The target is a universal stress protein from Archaea, a member of a widespread family linked to survival under stress; the chain shown may be one domain of it: MKILLGVGGSDHSRRALEETADRVRETGDELTVAIFRSEAVEAPLTDIEADVDEVLETHDVTAEVTRVSGHPGGELVTLADQEGYDRLVIGGGTRSPLGKIQLGSVAEFVVLNAETPVTLIR
The starting binder is a nanobody, numbered straight along its chain rather than by an antibody scheme: DVQLVESGGGLVQPGGSLRLSCAYSGSGYTIFGIDWYRQAPGKERELVAGIELGLLLSADSTNYADSVKGRFTISRDSAKNTVYLQMNSLKPEDTAVYYCNAETFGRYEFYDYWGQGTQVTVSS

Predicted complex (target, then binder):
Amino acid sequence: MKILLGVGGSDHSRRALEETADRVRETGDELTVAIFRSEAVEAPLTDIEADVDEVLETHDVTAEVTRVSGHPGGELVTLADQEGYDRLVIGGGTRSPLGKIQLGSVAEFVVLNAETPVTLIR
Amino acid sequence: DVQLVESGGGLVQPGGSLRLSCAYSGSGYTIFGIDWYRQAPGKERELVAGIELGLLLSADSTNYADSVKGRFTISRDSAKNTVYLQMNSLKPEDTAVYYCNAETFGRYEFYDYWGQGTQVTVSS
């Protein structure tokens, strides 16, 4: 499979990257990591990219790493749907203290707009 | 296509209040942001307040220009597809044409749609 993973620098993004890297190592699927900046995360793209490279190296996975600028949700949808990805993976979906599931704005946008199958990693 | 209908402008004395409304509609596009801009004569159009719409489970997110913080409040009635700008403690400097803007995505493109504007005049 050809997998696109969106990473925005949150703790949920790091977990999503680690789980996806482990799966790709086992399956041999083709992985592209798309790095974006969200309003909730202050880290510059260079720091996020360095974290991604570290995880990929630690998990012994080769993947294309690319930067996404502009509106992250819209750009991820466009990349996934128009570049022939089989799956779009993104971190998201936490439970609030009241038990409600909270999605990040990028994850919600992707779920509403993508034609490519979406996997949310919690 | 996306349509925006502004209302609520008028003449008001300094210290007074007005509530602007922006009714938004459209199909085939995701409307993910509604913003209020204003333009005074001889000045550039400037952002006043914005609201990023929670699309499913997320809460709305609001932002304000420094010049209006504490005086203006942006809010949404999602059942009516309407965004409001409550303007309190109005000053002569707030006199402008106020425009509603919708930030949209559709067919893998982003578009901004603009209302026709509503005049706000703050004068003794």

Both the complexes and the verdicts here come from a structure prediction model; nothing has been tested at the bench, so whether any of these designs really binds is unknown.

In the starting model, the nanobody sits on a largely greasy patch of the target. Helical residues G74, V77, F109 and L112 supply much of the surface, with H71 and L103 in nearby loops. Polar and acidic groups break it up: D81, Q82, E108 and N113. All three binder loops take part. In CDR1, T30 hydrogen-bonds to N113 and F32 packs against H71 and F109. In CDR2, L55, L56 and L57 lie against the target, each with a backbone hydrogen bond to E108, while S58 hydrogen-bonds to E108 and to the backbone of L103. In CDR3, F105, Y108 and F110 cover the helical surface around G74 and V77, and Y108 also hydrogen-bonds to D81.

What happens if CDR2 takes G54L + L55R + L57Y, adding a leucine, a positive charge and an aromatic ring? The predicted affinity falls sharply, and the starting design stays the incumbent. The binder's L55 had been packing on the target's F109 and L112, and L57 on L103, while G54 only grazed E108. The model finds no settled placement for the new side chains. A likely factor is the arginine at 55, which puts a charge where a greasy side chain had met greasy neighbours, but the three edits are not separated.

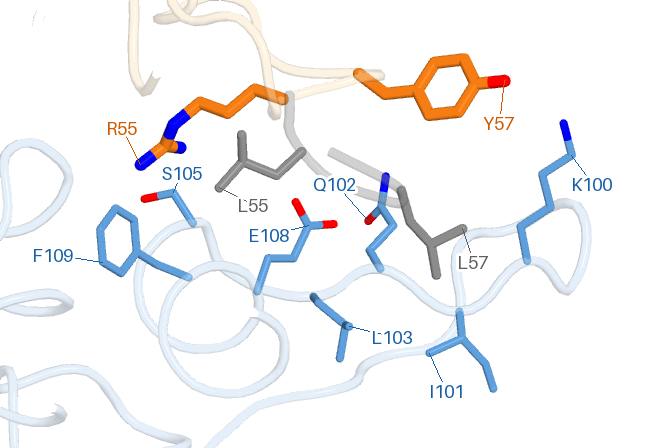
Close-up of L55R and L57Y laid onto the earlier design's pose, with the old side chains in gray, the new ones in orange and target residues including L103, E108 and F109 in blue. Throughout, dashed lines are the polar contacts of just the one model drawn; the text goes by what most predictions agree on, which may be fewer bonds.

Would trimming the same loop with L55V + L56A + S58G be gentler? This mutant ranks lower too, though by less, and the incumbent holds. Before the edits, L55 and L56 both pack on the target's L112, and S58 hydrogen-bonds to E108 and the backbone of L103. Afterwards the loop has no dependable position in the model. Valine and alanine offer less greasy surface than leucine, and glycine has no hydroxyl, so the loop probably has less to hold on with.

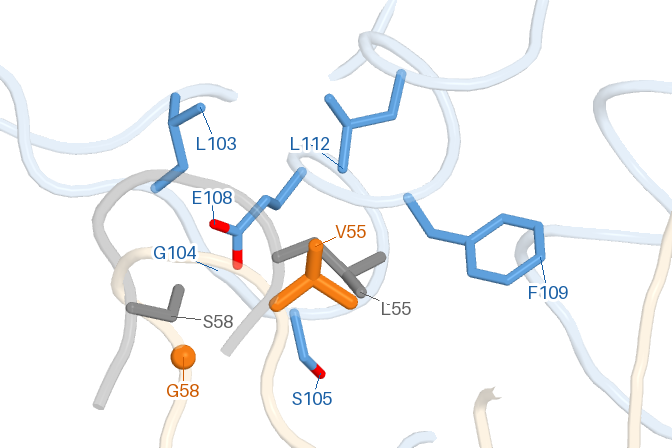
Close-up of L55V and S58G beside target residues L103, E108, F109 and L112.

What about I34M + G54R, one edit in CDR1 away from the target and one at the tip of CDR2? The modelled interaction gets stronger, and this mutant becomes the incumbent. G54 had little to offer, whereas R54 forms a salt bridge with the target's E108, packs on S105 and E108, and hydrogen-bonds to the backbone of L103. There is a cost: L55 no longer packs on F109, and the backbones of L57 and S58 let go of E108. Y108 gains a hydrogen bond to E115. Opposite charges meeting at E108 plausibly help, although I34M, which touches nothing on the target before or after, came along and cannot be ruled out.

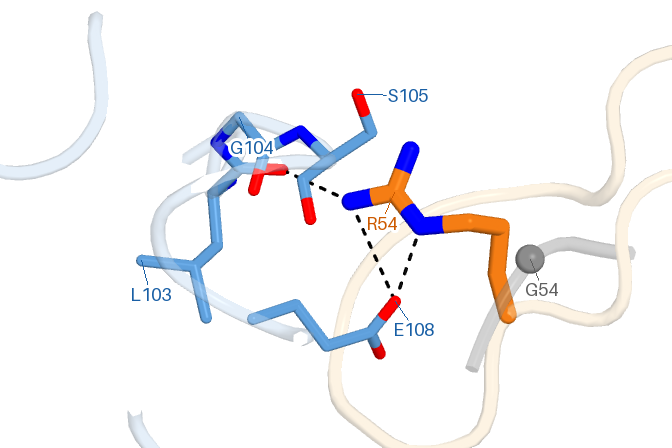
Close-up of G54R beside target residues L103, G104, S105 and E108.

Can larger, ring-bearing side chains improve two contact positions, through T30H + L55Y? Here the mutant is expected to hurt binding badly, so the incumbent stays. T30 had hydrogen-bonded to the target's N113; L55 had packed on L112 and held E108 through its backbone. The model cannot place either replacement reliably. Histidine can still hydrogen-bond and tyrosine can still pack, so the contacts alone do not explain so large a drop.

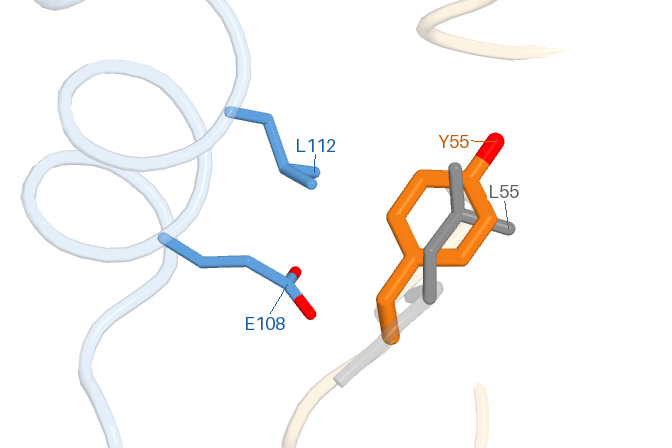
Close-up of L55Y laid onto the earlier design's pose, beside target residues E108 and L112.

Do CDR3 positions that don't touch the target matter, as in E103K + G106Y? This pair ranks lower, and the incumbent is unchanged. Neither residue meets the target before or after the edits. Elsewhere, T30 now packs on N113, while Y108 loses its hydrogen bond to E115. That lost bond may be part of the story, but the contacts give no firm reason, and the two edits are not told apart.

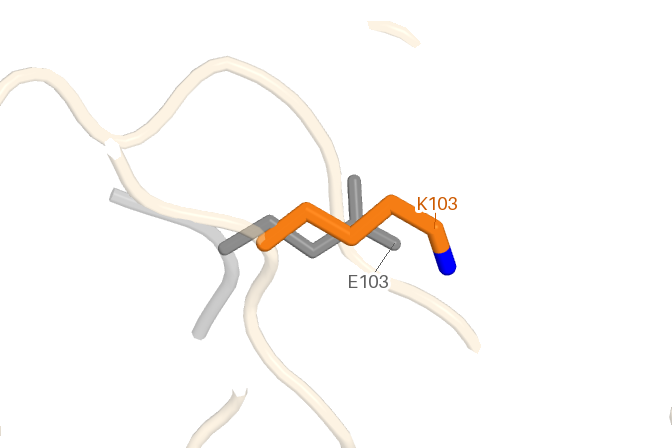
Close-up of E103K, with no target residue close enough to be drawn.

How does the interface take E52R + L56R + Y108F, two new arginines in CDR2 and a tyrosine without its hydroxyl in CDR3? Predicted affinity drops steeply, and the incumbent survives. E52 had only brushed S105, but L56 had packed on the target's E108 and L112, and Y108 had covered V77, T78, D81 and Q82 while hydrogen-bonding to D81 and E115. None of the three new residues settles in the model. Phenylalanine keeps the ring but cannot make those hydrogen bonds, which may contribute; the arginines could equally be to blame.

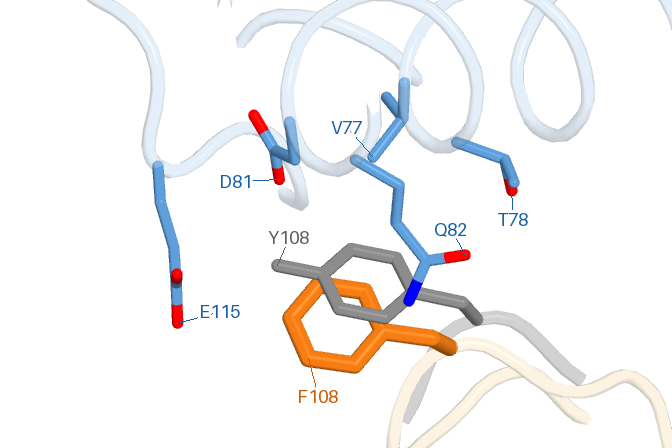
Close-up of Y108F laid onto the earlier design's pose, beside target residues V77, D81, Q82 and E115.

Does the target need aromatic rings, or will any greasy side chain do, as in F32V + F110L? The modelled interaction becomes much weaker, leaving the incumbent in place. F32 in CDR1 packs on the target's H71 and F109; F110 in CDR3 packs on H71 and G74. Both replacements are still greasy, yet the model loses its grip on where they go. The inference is that valine and leucine, having no flat ring, cover this surface less well, though the pair doesn't show which loss matters more.

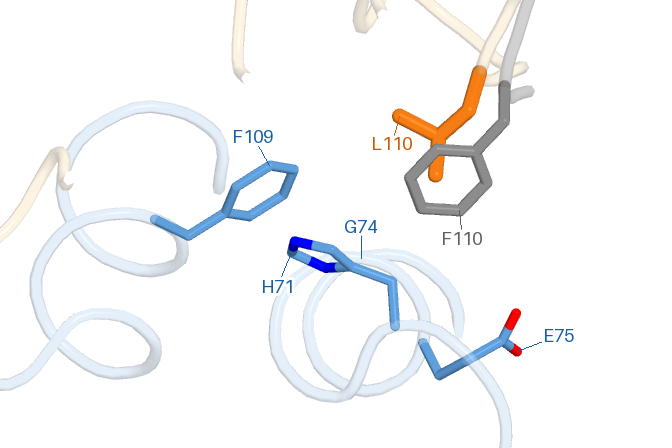
Close-up of F110L laid onto the earlier design's pose, beside target residues H71, G74 and F109.

What if T30H + L55Y returns with a third edit, E109R in CDR3? This time the mutant ranks higher and becomes the incumbent. H30 keeps the hydrogen bond to the target's N113 and adds packing on F109, L112 and N113. Y55 keeps its backbone hydrogen bond to E108 and its packing on L112. Around them, L56 reaches L103, L57 reaches I101 and F110 reaches F109, while Y108 gives up its bond to E115. Since the first two edits fared badly on this same background without E109R, the arginine is what turns the result, at least in their company. It touches nothing on the target, so its benefit may come from replacing a negative charge with a positive one opposite a surface that carries acids.

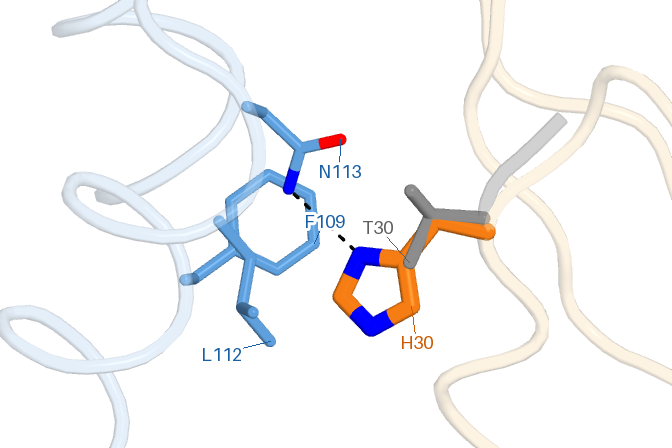
Close-up of T30H beside target residues F109, L112 and N113.

Is there slack in CDR2 for E52R + Y55G + L56M? The prediction says no: the mutant ranks far lower, and the incumbent stays. Y55 had packed on the target's L112, and L56 had sat against L103, E108, V111 and L112. With the edits, the loop has no trustworthy placement. Glycine has no side chain to pack with, a plausible weakness, but the other two edits may share the blame.

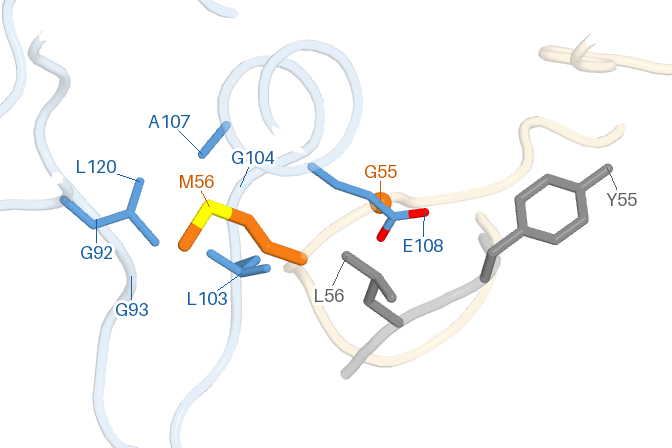
Close-up of L56M and Y55G laid onto the earlier design's pose, near target residues L103 and E108.

What do H30T + R54G do, taking both positions back to their original residues? Predicted affinity falls heavily, so the incumbent keeps H30 and R54. H30 had packed on the target's F109, L112 and N113, and R54 had held E108 by a salt bridge while hydrogen-bonding to the backbones of L103 and G104. The model has no firm position for the reverted residues. Glycine cannot replace arginine's charge, and threonine is smaller than histidine, so both may count.

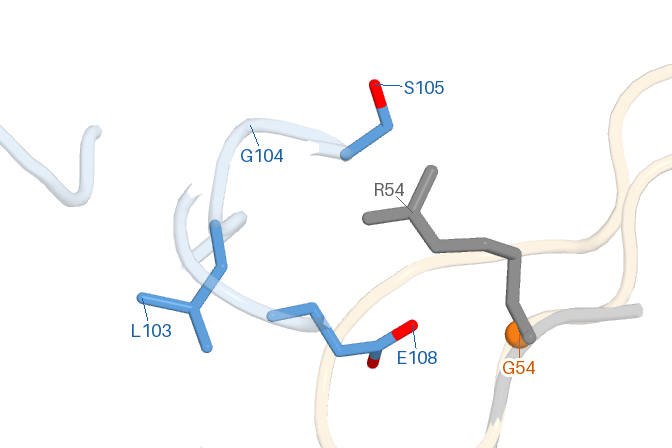
Close-up of R54G beside target residues L103, G104, S105 and E108.

How about one edit in each loop, F32L + L53R + Y108Q? This mutant is expected to hurt binding severely, and the incumbent remains. F32 had packed on the target's H71 and F109, and Y108 had covered V77, T78, D81 and Q82 with a hydrogen bond to D81; L53 had hardly met E108. The new side chains find no clear resting place. Two aromatic rings disappear at once, which probably matters, though L53R is not excluded.

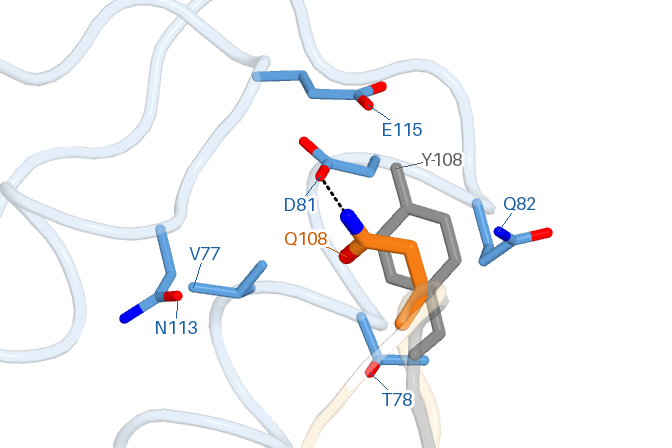
Close-up of Y108Q beside target residues V77, T78, D81 and Q82.

Can G33R + G106Y, two large side chains replacing glycines in CDR1 and CDR3, do anything useful? The mutant ranks higher and takes over as the incumbent. Neither position touches the target before or after, and no other contact shifts, so the contacts don't explain the gain. G106Y was also part of a mutant that lost, alongside E103K on an earlier background, so its own effect remains unclear, as does that of G33R.

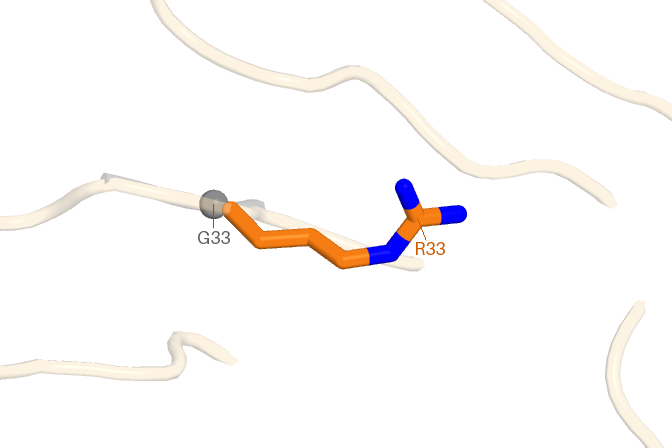
Close-up of G33R, with no target residue close enough to be drawn.

What follows from L57F + F110S, which adds a ring in CDR2 and removes one in CDR3? The modelled interaction weakens, and the incumbent stands. F57 still packs on the target's L103 but loses I101. S110 touches nothing, where F110 had packed on H71, G74 and F109. L56 also loses L103 and V111, gaining only a backbone hydrogen bond to E108, and H30 no longer packs on N113. Serine is small and polar, so a gap in the greasy contact is the likeliest reason, though L57F may add to it.

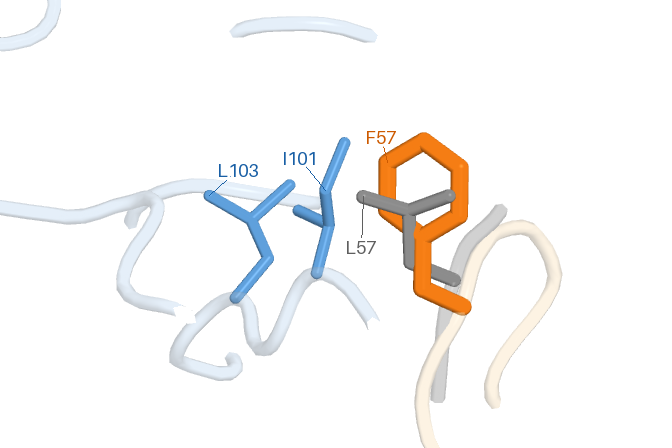
Close-up of L57F beside target residues I101 and L103.

Would F32L + F105R be tolerated, with a positive charge going into CDR3? Predicted affinity collapses, and the incumbent is kept. F105 had packed on the target's G74, V77, F109 and N113, and F32 on H71 and F109. Neither new residue can be placed with any assurance. A charged arginine is a poor substitute for a greasy ring against V77 and F109, so it may do much of the damage, but F32L is there too.

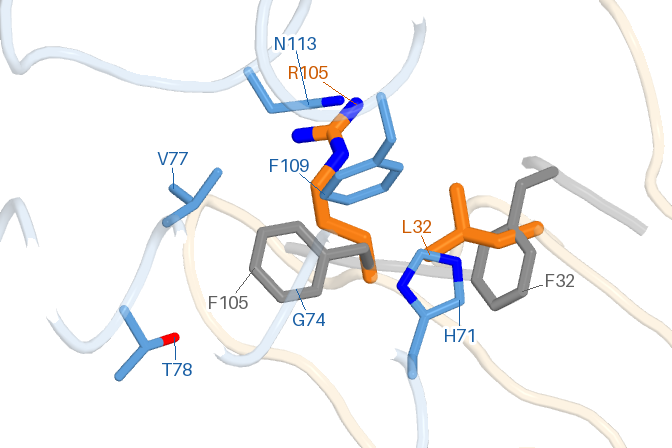
Close-up of F105R and F32L beside target residues H71, G74, V77 and F109.

What if CDR2 takes R54G + L56I, the second a swap between side chains of the same size? The mutant ranks far lower, and the incumbent is untouched. Here the model does place the loop, so the losses can be read. G54 merely brushes the target's E108, without the salt bridge or the hydrogen bonds to L103 and G104. I56 keeps E108 and L112 but drops L103 and V111. New backbone hydrogen bonds appear, from I56, L57 and S58 to E108 and from L57 to L103, yet they don't rescue the prediction. The missing charge pair is a reasonable suspect, with L56I as a possible accomplice.

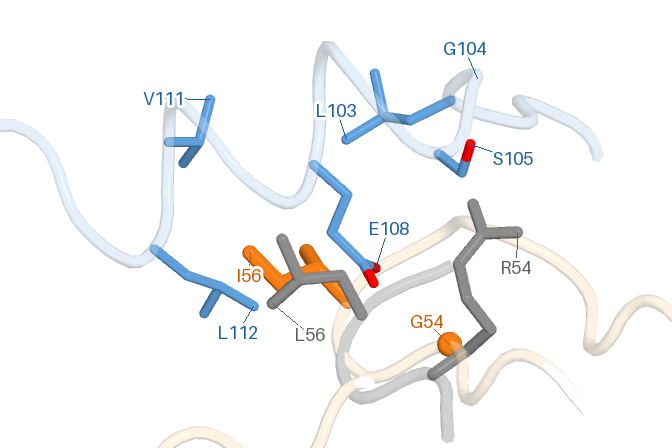
Close-up of L56I and R54G beside target residues L103, E108, V111 and L112.

Can polar or charged groups serve where greasy ones sit, as in L56Q + L57I + F110E? They are predicted to hurt, and by a wide margin; the incumbent holds. L56 had packed on the target's L103, E108, V111 and L112, L57 on I101 and L103, and F110 on H71, G74 and F109. The altered loops have no stable place in the model. Glutamine and glutamate are poorly matched to greasy neighbours, which fits the fall, although L57I is not cleared.

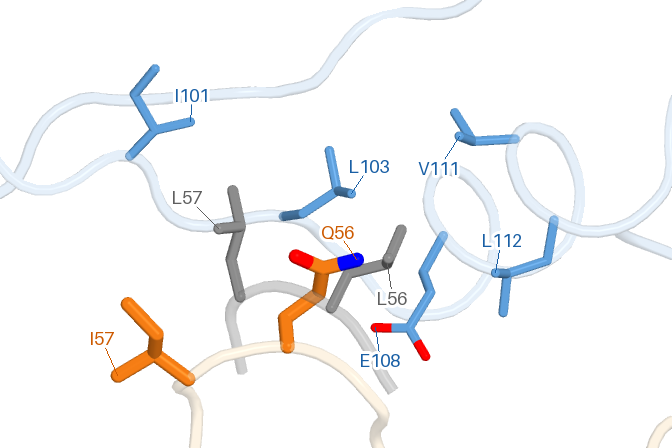
Close-up of L56Q and L57I laid onto the earlier design's pose, beside target residues I101, L103, V111 and L112.

Does E52Y + F105H work, keeping a ring at 105 but making it smaller and more polar? Predicted affinity falls far, and the incumbent is retained. E52 had barely met S105, while F105 had packed on the target's G74, V77, F109 and N113. The model cannot settle either new side chain. Histidine's polarity suits that greasy contact less well than phenylalanine does, a probable factor, with E52Y unresolved.

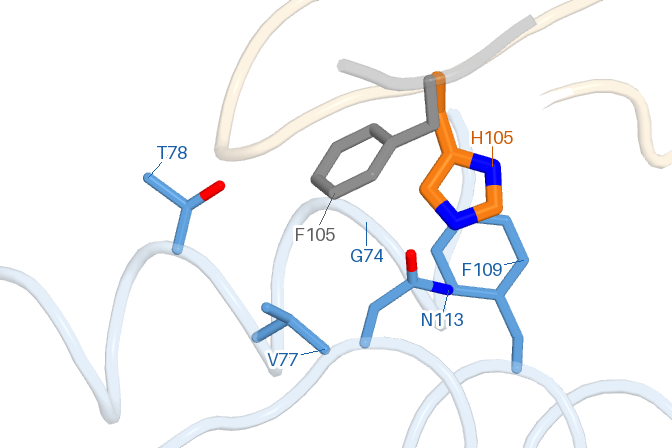
Close-up of F105H laid onto the earlier design's pose, beside target residues G74, V77, F109 and N113.

And if H30T + Y55L restores the original residues at those two positions? The mutant ranks far lower, and the incumbent stays. T30 keeps the hydrogen bond and packing on the target's N113 but loses F109 and L112. L55 makes the same listed contacts as Y55, a backbone hydrogen bond to E108 and packing on L112. L56 loses V111 and gains a backbone hydrogen bond to E108. The smaller threonine covers less of the surface, which may explain part of the fall, but Y55L could matter in ways the contacts don't show.

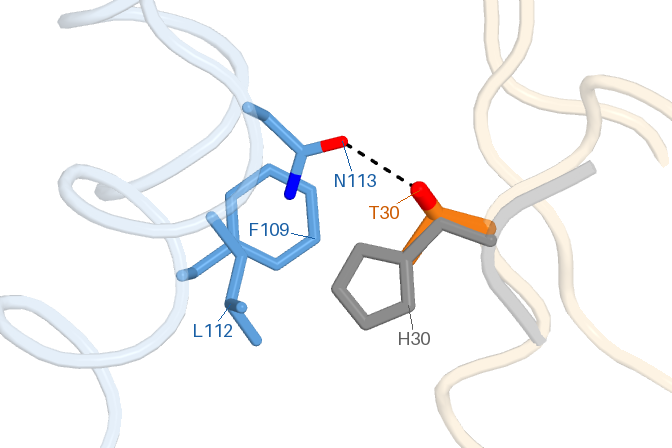
Close-up of H30T beside target residues F109, L112 and N113.

The last incumbent is therefore the best design overall, predicted to be far stronger than the start. It carries T30H, G33R, I34M, G54R, L55Y, G106Y and E109R: DVQLVESGGGLVQPGGSLRLSCAYSGSGYHIFRMDWYRQAPGKERELVAGIELRYLLSADSTNYADSVKGRFTISRDSAKNTVYLQMNSLKPEDTAVYYCNAETFYRYRFYDYWGQGTQVTVSS

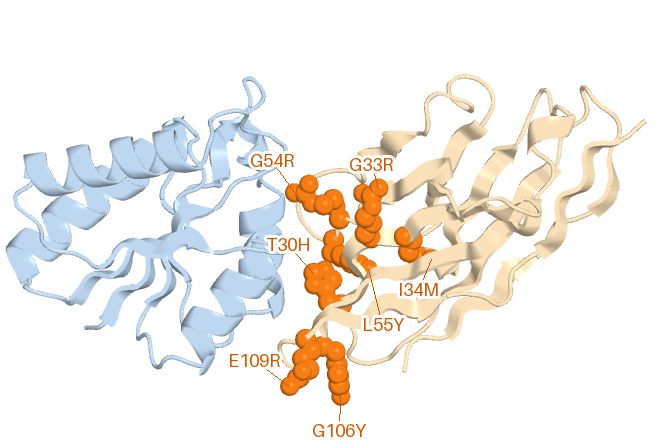
The whole final complex, with the target in pale blue, the binder in pale orange and the side chains that differ from the start as orange spheres.

So what does this target want from a binder? Above all, the predictions favor aromatic rings over its greasy helical surface. F32, F105 and F110 supply them, and every mutant that replaces one ranks lower, whether the newcomer is greasy, polar or charged. Each of those mutants carries other edits, so the pattern is suggestive rather than proven. At 108, tyrosine looks best kept whole, for its ring over V77 and its hydrogen bond to D81; phenylalanine and glutamine both appear only in mutants that lose.

CDR2 calls for a mix. Position 54 favors arginine, which pairs with the acidic E108; it arrives in a winning mutant, and both mutants that take it away fall far. Positions 56 and 57 favor leucine against L103 and its neighbours, since every replacement tried there belongs to a losing mutant, even the conservative ones. S58 is best left to hydrogen-bond to the backbone of L103, though only one mutant tests it. Position 55 is subtler: tyrosine succeeds only in company, while arginine, valine and glycine all sit in mutants that lose.

At 30, histidine offers both a hydrogen bond to N113 and packing on F109 and L112, but its success too depends on context. E109R is the clearest lesson from outside the contact surface: it turns a losing pair into a winning trio without touching the target. G33R and G106Y also arrive with a gain that the contacts don't explain.

What the predictions advise against is shrinking the side chains that cover the greasy surface, putting charge or polarity in their place, or giving up the arginine that faces E108. They also advise against judging an edit by its contacts alone, or apart from the edits around it.